# Side-chain changes in a minibinder against a DUF1795 domain-containing protein

The target is a DUF1795 domain-containing protein from Gloeobacterales.

Target sequence: MGGRKVQGSRARSKFLGLGLSLVVAMASGPVGARIQRVVDSALDVSFVPPPYFQTQPVTKGGVVHFSLVPPDKSVTISTGGYKDKKLHNSPPMEPEQVKAACTNALGQLGKGFTITLSKRFLLDSQNGAECQFTDTKGRTVHWVGATVPAQMVLFMADWPKPPSKEQVTIFRQFLGGIQIF

Starting binder sequence: SFSLDDTIEELRERFDEVVEEGDVDGGFEELEDFVERVIDEADKKGEITDLDIFILWSNLWTRIAPYLRSQ

Co-folded model of the target and the binder:
Amino acid sequence: MGGRKVQGSRARSKFLGLGLSLVVAMASGPVGARIQRVVDSALDVSFVPPPYFQTQPVTKGGVVHFSLVPPDKSVTISTGGYKDKKLHNSPPMEPEQVKAACTNALGQLGKGFTITLSKRFLLDSQNGAECQFTDTKGRTVHWVGATVPAQMVLFMADWPKPPSKEQVTIFRQFLGGIQIF
Amino acid sequence: SFSLDDTIEELRERFDEVVEEGDVDGGFEELEDFVERVIDEADKKGEITDLDIFILWSNLWTRIAPYLRSQ
């Protein structure tokens, strides 16, 4: 609880204070705007929700951790992943492995989905893949996954209708703000 | 012996049952347990790769995430 009132150890507070101040400063953002970085401590990953998106923690403690939704519900961004010692470090995926991952990971979403993008992707400099799928009604899913030692991190934008160029840009900027510790 | 394709098909069948029954909270938890057990057993026998593990979790994750956002 309030064990901080006991000043038993000064050495601890020095680095802890700097580390906490840096994170708070990042979360506070520039003057006149609030930038709120969300930390997913279960996966040692953080992200900045796009402007005006509401961040909802998913109440099940499973592999889906956050849902980010704008007021018009034009997209849902899902975040999550898995942390397990059995998941070892993977080498960079070759193009064939990326296509296989896209096909097997996302080809089962429903009937009528077509892969429209399948390529290697660096997520905060970590090796991964990106896949894009579009169904016959224009629903578009942009999926990004990366592996690091003992974990994977997953992000997906799900648009019920074909996304505009602005919507794609917003998601790309979101991906650029992801940090893996 | 472990088969990625057979596991994905069983996961799909189980997922379809959960959705039809409508108990998504408890049902999705059981799917996560299934994937974890399959991975653990295959890992003990040296029959599963990191790519297999990544694909299995990604497959499950991608199926369930849209249902959790519809709240």
């Amino acid at each position: 609880m309030g064990g901080r009132k006991v000043q038993g150890s000064r050495a601890r507070s020095k680095f802890l204070g700097l580390g906490l101040s840096l994170v708070v400063a990042m979360a506070s953002g520039p003057v006149g705007a609030r930038i709120q970085r969300v930390v997913d401590s279960a996966l040692d990953v953080s992200f900045v929700p796009p402007p005006y998106f509401q961040t909802q923690p998913v109440t099940k403690g499973g592999v889906v951790h956050f849902s980010l939704v704008p007021p018009d519900k034009s997209v849902t961004i899902s975040t999550g992943g898995y942390k397990d010692k059995k998941l070892h470090n993977s080498p960079p995926m070759e193009p064939e492995q990326v296509k296989a991952a896209c096909t097997n990971a996302l080809g089962q979403l429903g009937k009528g989905f077509t892969i429209t993008l399948s390529k290697r992707f660096l997520l905060d400099s970590q090796n991964g893949a990106e896949c894009q799928f579009t169904d016959t009604k224009g629903r578009t899913v942009h999926w990004v996954g990366a592996t690091v030692p003992a974990q994977m991190v997953l992000f997906m934008a799900d648009w019920p209708k074909p996304p505009s160029k602005e919507q794609v840009t917003i998601f790309r900027q979101f991906l650029g703000g992801i940090q893996i510790f | 012996s472990f088969s990625l394709d057979d596991t994905i098909e069983e996961l799909r069948e189980r997922f379809d049952e959960v959705v039809e029954e409508g108990d998504v909270d408890g049902g999705f938890e059981e799917l996560e347990d299934f994937v974890e057990r399959v991975i653990d057993e295959a890992d003990k026998k040296g029959e599963i790769t990191d790519l297999d593990i990544f694909i299995l979790w990604s497959n499950l994750w991608t199926r369930i995430a849209p249902y959790l956002r519809s709240q």

All structures and binding effects described here are computed rather than measured.

## Candidate 1: W57F

W57F, in the binder's third helix, is predicted to yield a much looser binder. Tryptophan rests against target V63, Y82 and M152, while phenylalanine keeps only the last two, and binder D50 and W61 each lose a hydrogen bond to the target backbone. The smaller ring probably cannot span this site. The starting sequence remains the working design.

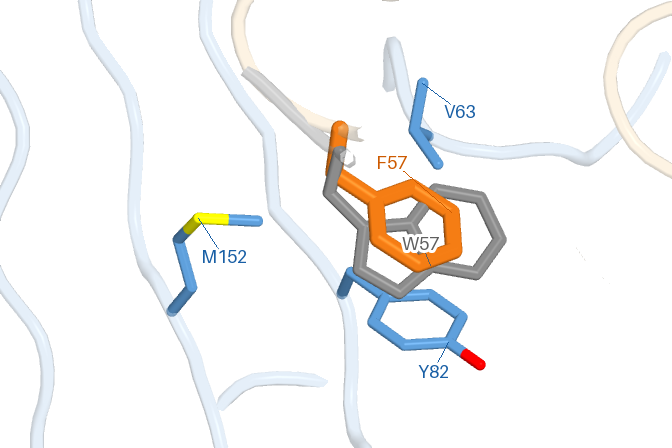
W57F, with the old side chain in gray, the new one in orange and target V63, Y82 and M152 in blue. The close-ups each come from a single predicted structure, whose polar contacts are dashed; the discussion ignores those that don't recur across predictions.

## Candidate 2: W61F

Relative to the working design, W61F makes a better predicted binder. This third-helix residue occupies a largely nonpolar pocket formed by target V63, V64, S78, T79, G80, W143, L154, F155 and M156. Phenylalanine touches all of them, giving up tryptophan's hydrogen bond to the V63 backbone, while binder E36 gains one to target Y82. The smaller ring may seat more comfortably. W61F is carried forward.

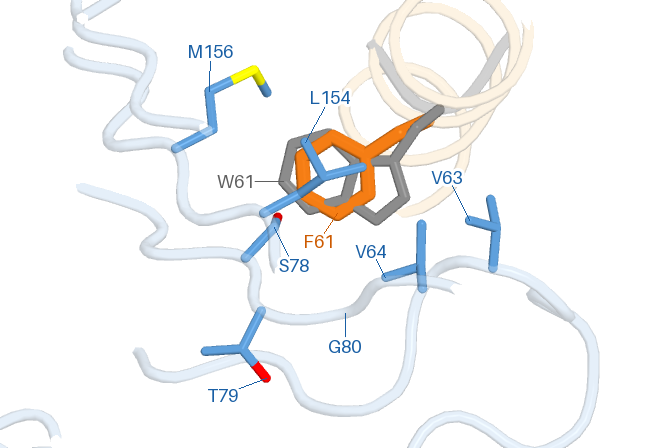
W61F among target V63, V64, S78, T79, G80, L154 and M156.

## Candidate 3: F61L

With F61L, predicted binding drops sharply. Leucine still reaches target V63, V64, G80 and L154 but loses S78, T79, W143, F155 and M156. Hydrophobicity alone seems insufficient, as the short, branched side chain leaves much of the pocket untouched. F61 stays.

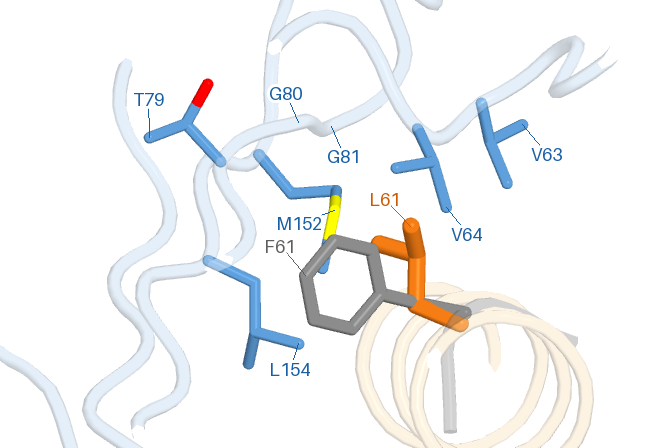
F61L with target V63, V64, T79, G80, M152 and L154.

## Candidate 4: D33E

D33E leaves modelled binding essentially unchanged. Neither acid at this second-helix position makes a lasting contact with the target, so the extra methylene presumably has little to act on. Binder W57 loses a hydrogen bond to target D84 without evident cost. The change is not kept.

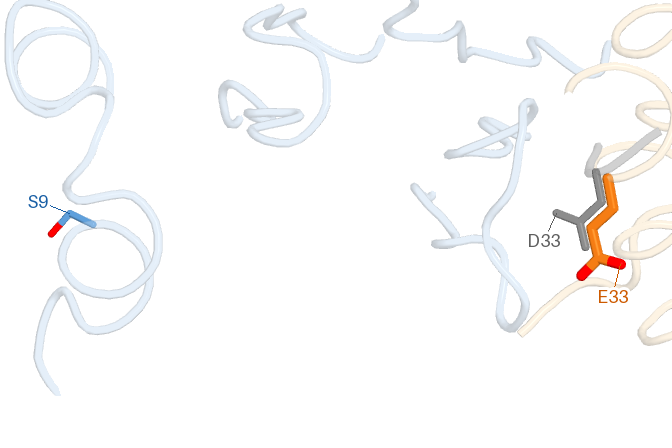
D33E shown with target S9.

## Candidate 5: F61N

F61N is predicted to be strongly unfavorable for binding. The complex cannot be modelled reliably, so the new contacts are unknown. A small polar amide is probably a poor substitute for a ring among target V63, V64, L154 and M156, where it would shed water with little in return. F61 is retained.

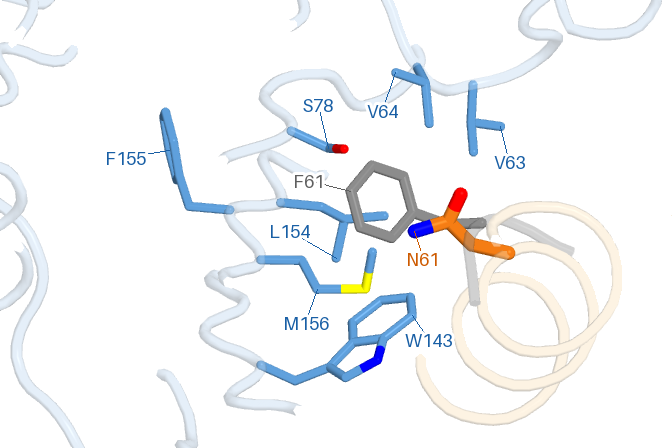
F61N with target V63, V64, S78, W143, L154, F155 and M156.

## Candidate 6: E36W

The computed effect of E36W on binding is negligible. In the second helix, glutamate both touches and hydrogen-bonds to target Y82, whereas tryptophan only lies against it. Aromatic contact may offset the lost bond, or the position may contribute little. The working design keeps E36.

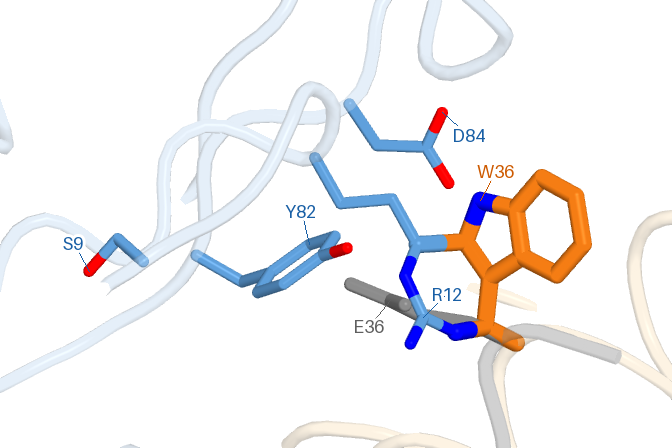
E36W with target S9, R12, Y82 and D84.

## Candidate 7: T62F

T62F yields a binder predicted to be equivalent to the working design. The third-helix threonine only grazes target A105, Q108, L109, W143 and M156, while phenylalanine settles against A105, F133, W143 and M156. There appears to be room for a ring, but filling it brings no net gain, and binder I8 loses contact with target N104. T62 stays.

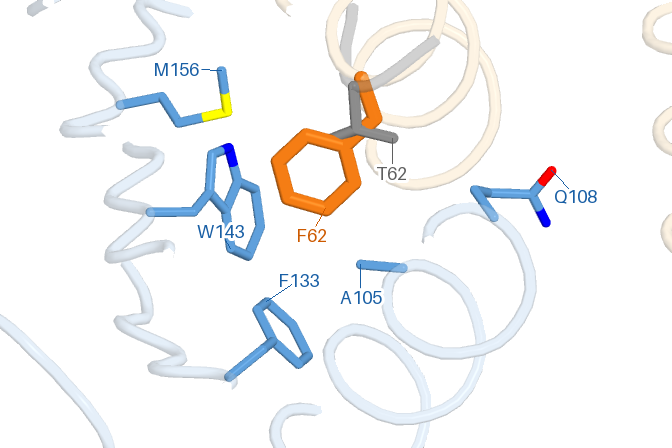
T62F with target A105, Q108, F133, W143 and M156.

## Candidate 8: F54W

Compared with the working design, F54W makes an equally good predicted binder. Both rings extend from the third helix onto target M93, W143, G145, A146, T147 and M152, though tryptophan no longer touches A101. This largely nonpolar patch seems to accept either aromatic. The change is set aside.

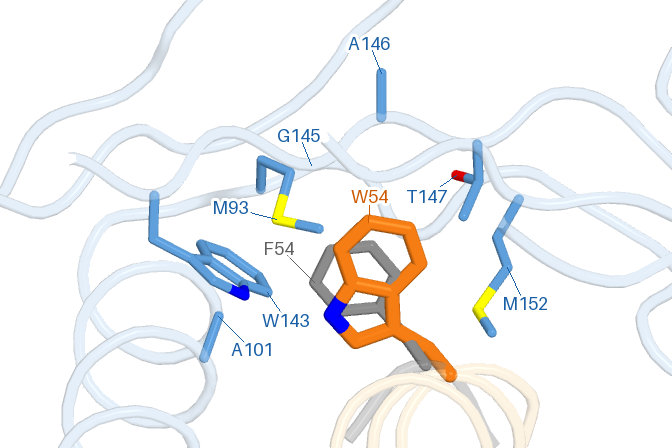
F54W against target M93, A101, W143, G145, A146, T147 and M152.

## Candidate 9: W57L

Given W57L, modelled binding falls steeply. Leucine keeps contact with target Y82 and M152 but cannot donate the hydrogen bond that tryptophan makes to D84. That bond also disappears in neutral candidates 4 and 6, so its loss is unlikely to be the whole cause. Together with W57F, the result suggests that the indole's size and shape matter. W57 is retained.

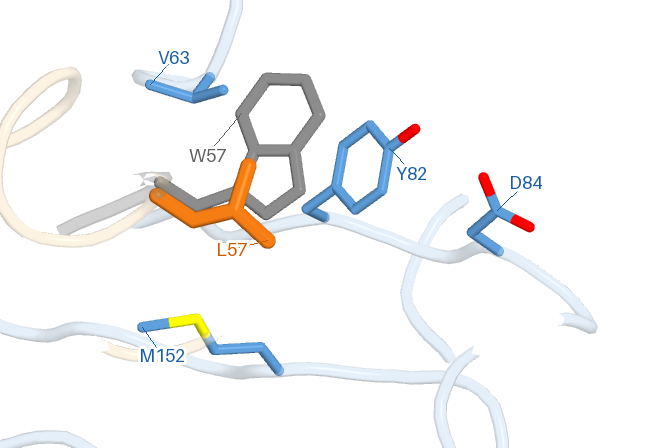
W57L with target V63, Y82, D84 and M152.

## Candidate 10: F61G

F61G is predicted to weaken binding greatly, and no dependable bound structure emerges. Glycine removes the whole side chain that filled the pocket between target V63, V64, L154 and M156. It also tends to destabilize helices, which may add to the loss. F61 remains.

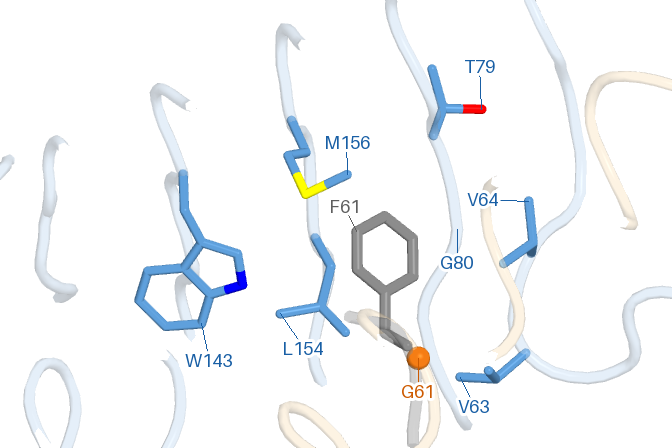
F61G laid onto the earlier design's pose, with target V63, V64, T79, G80, W143, L154 and M156.

## Candidate 11: D50K

D50K is unfavorable for predicted binding. Early in the third helix, aspartate touches target L87 and hydrogen-bonds to the backbone of H88. Lysine loses both interactions and meets S90 instead. This target loop probably prefers a short hydrogen-bond acceptor, and a positive charge may also sit poorly near target K86. D50 is kept.

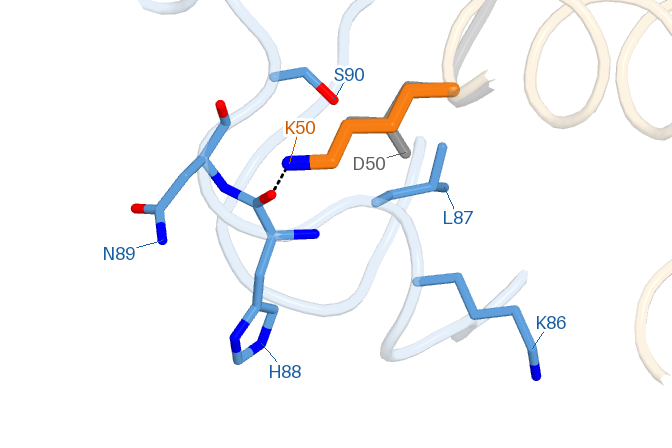
D50K beside the target loop of K86, L87, H88, N89 and S90.

## Candidate 12: R63L

The predicted effect of R63L on binding is favorable. Arginine in the third helix touches and hydrogen-bonds to target Q108, and leucine keeps only the contact. Elsewhere, binder E32 gains contact with target V63, and binder D50 with target H88 and N89. Leucine may cover Q108 at a lower cost in desolvation and flexibility, though the local contacts do not establish this. R63L joins W61F in the working design.

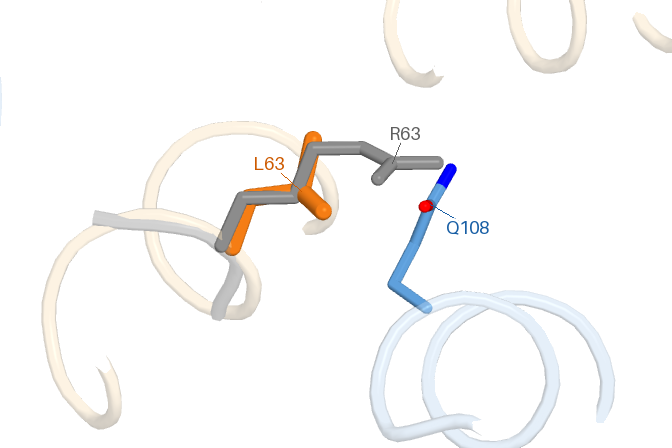
R63L next to target Q108.

## Candidate 13: R12Q

R12Q is expected to yield a binder about as tight as the working design. From the binder's first helix, arginine lies against target Q108 and hydrogen-bonds to its backbone, while glutamine merely brushes G107 and Q108. The bond appears dispensable, perhaps because water readily replaces it. The change is not adopted.

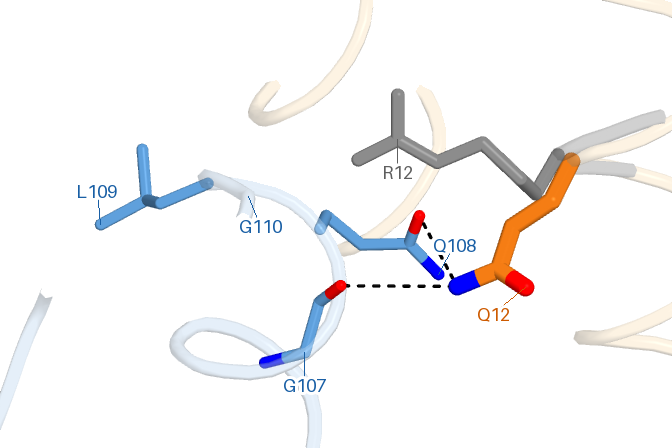
R12Q with target G107, Q108, L109 and G110.

## Candidate 14: F61Y

Relative to the working design, F61Y makes a poorer predicted binder. Tyrosine keeps most pocket contacts and adds hydrogen bonds to the backbone of target S78 and L154, but loses F155. The bonds may not repay the cost of burying a hydroxyl and making room for it. The penalty is smaller than for leucine, asparagine or glycine, consistent with a pocket that favors rings. F61 stays.

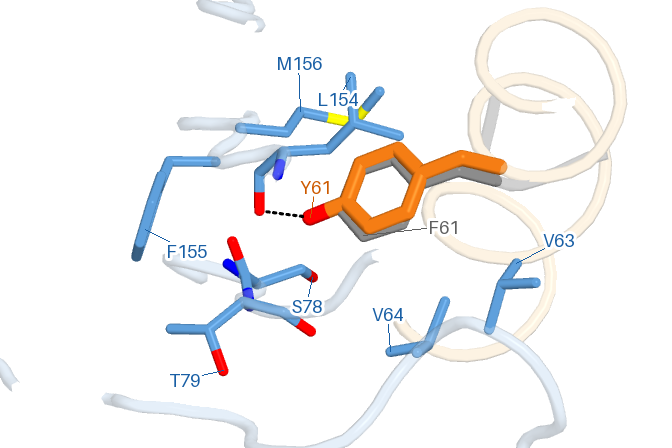
F61Y among target V63, V64, S78, T79, L154, F155 and M156.

## Candidate 15: F28I

With F28I, computed binding stays level. Both side chains reach from the second helix to G61 in a target loop, although binder E32 loses contact with target V63. Glycine offers only backbone, which either hydrophobic residue can apparently cover. The working design retains F28.

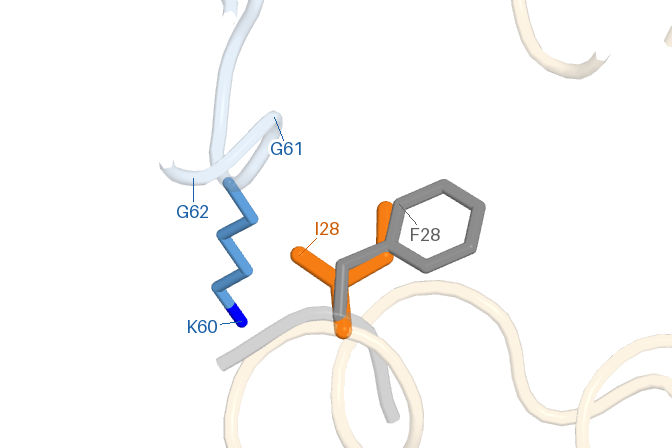
F28I beside target K60, G61 and G62.

## Candidate 16: D5Q

D5Q leaves predicted binding about the same. Aspartate in the first helix scarcely reaches target N104, whereas the longer glutamine hydrogen-bonds to it. Both amides could equally bond to water, which may explain the lack of gain. D5 stays.

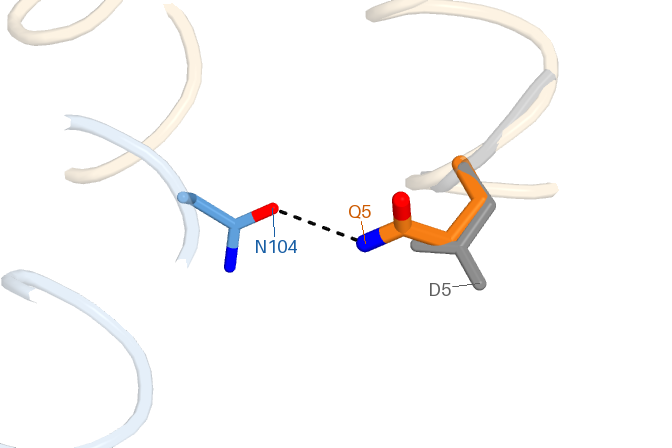
D5Q with target N104.

## Candidate 17: E32L

E32L is neutral for modelled binding. The second-helix glutamate touches target G62 and V63 and hydrogen-bonds to the V63 backbone. Leucine keeps G62 and trades V63 for Y82, so new nonpolar contact may balance the lost bond. The change is not carried forward.

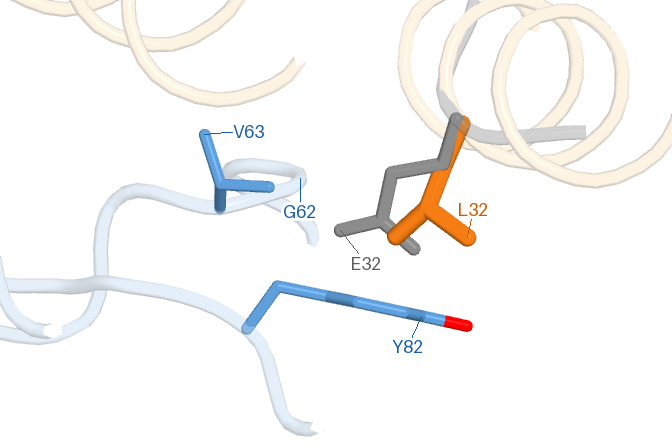
E32L with target G62, V63 and Y82.

## Candidate 18: N59S

The computed effect of N59S on binding is favorable. Asparagine in the third helix touches target N104 and Q108 and hydrogen-bonds to Q108, while serine only touches Q108. Binder F54 gains contact with target L154, but several other contacts are lost. A smaller residue may ease the fit against the target helix, although the contacts alone do not explain the gain. N59S is kept.

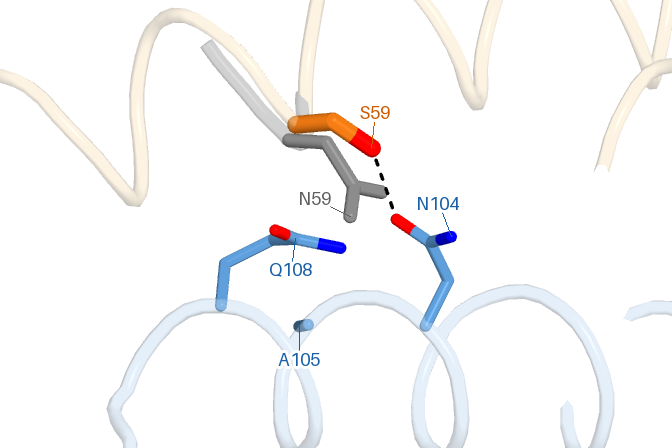
N59S facing target N104, A105 and Q108.

## The best design and what the target favors

The best design carries N59S/W61F/R63L. It is predicted to bind far better than the starting sequence, and its interface is modelled with confidence.

Final binder sequence: SFSLDDTIEELRERFDEVVEEGDVDGGFEELEDFVERVIDEADKKGEITDLDIFILWSSLFTLIAPYLRSQ

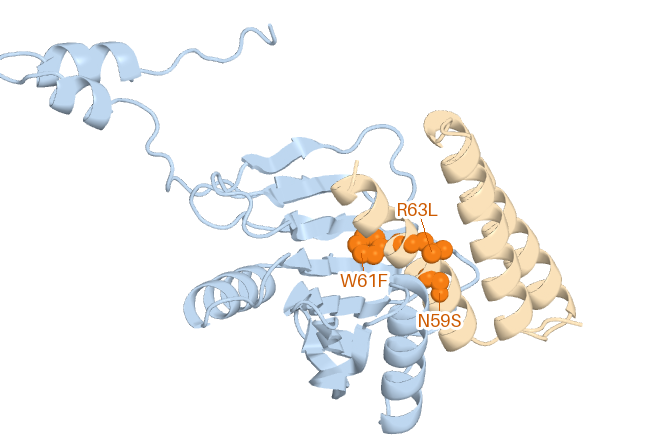
The final complex, with the target in pale blue, the binder in pale orange and the side chains that differ from the start as orange spheres.

The predictions favor an interface built on the aromatic residues of the binder's third helix. Position 61 is best served by phenylalanine, in the pocket lined by target V63, V64, S78, T79, G80, L154 and M156. Position 57 favors tryptophan across target V63, Y82, D84 and M152, and position 54 accepts phenylalanine or tryptophan against target M93 and W143.

Around this core, the predictions favor aspartate over lysine at binder position 50, where it bonds to the backbone of target H88 and N89. Facing target Q108, they favor a small serine at 59 and a nonpolar leucine at 63, even though each gives up a hydrogen bond. Binder positions 5, 12, 28, 32, 33, 36 and 62 each tolerate the one alternative tried.

The changes predicted to cost most are a smaller side chain at binder position 57 and a non-aromatic one at 61. A hydroxyl on the ring at 61 and lysine at 50 are also best avoided. Added hydrogen bonds, as with D5Q and F61Y, do not by themselves improve predicted binding.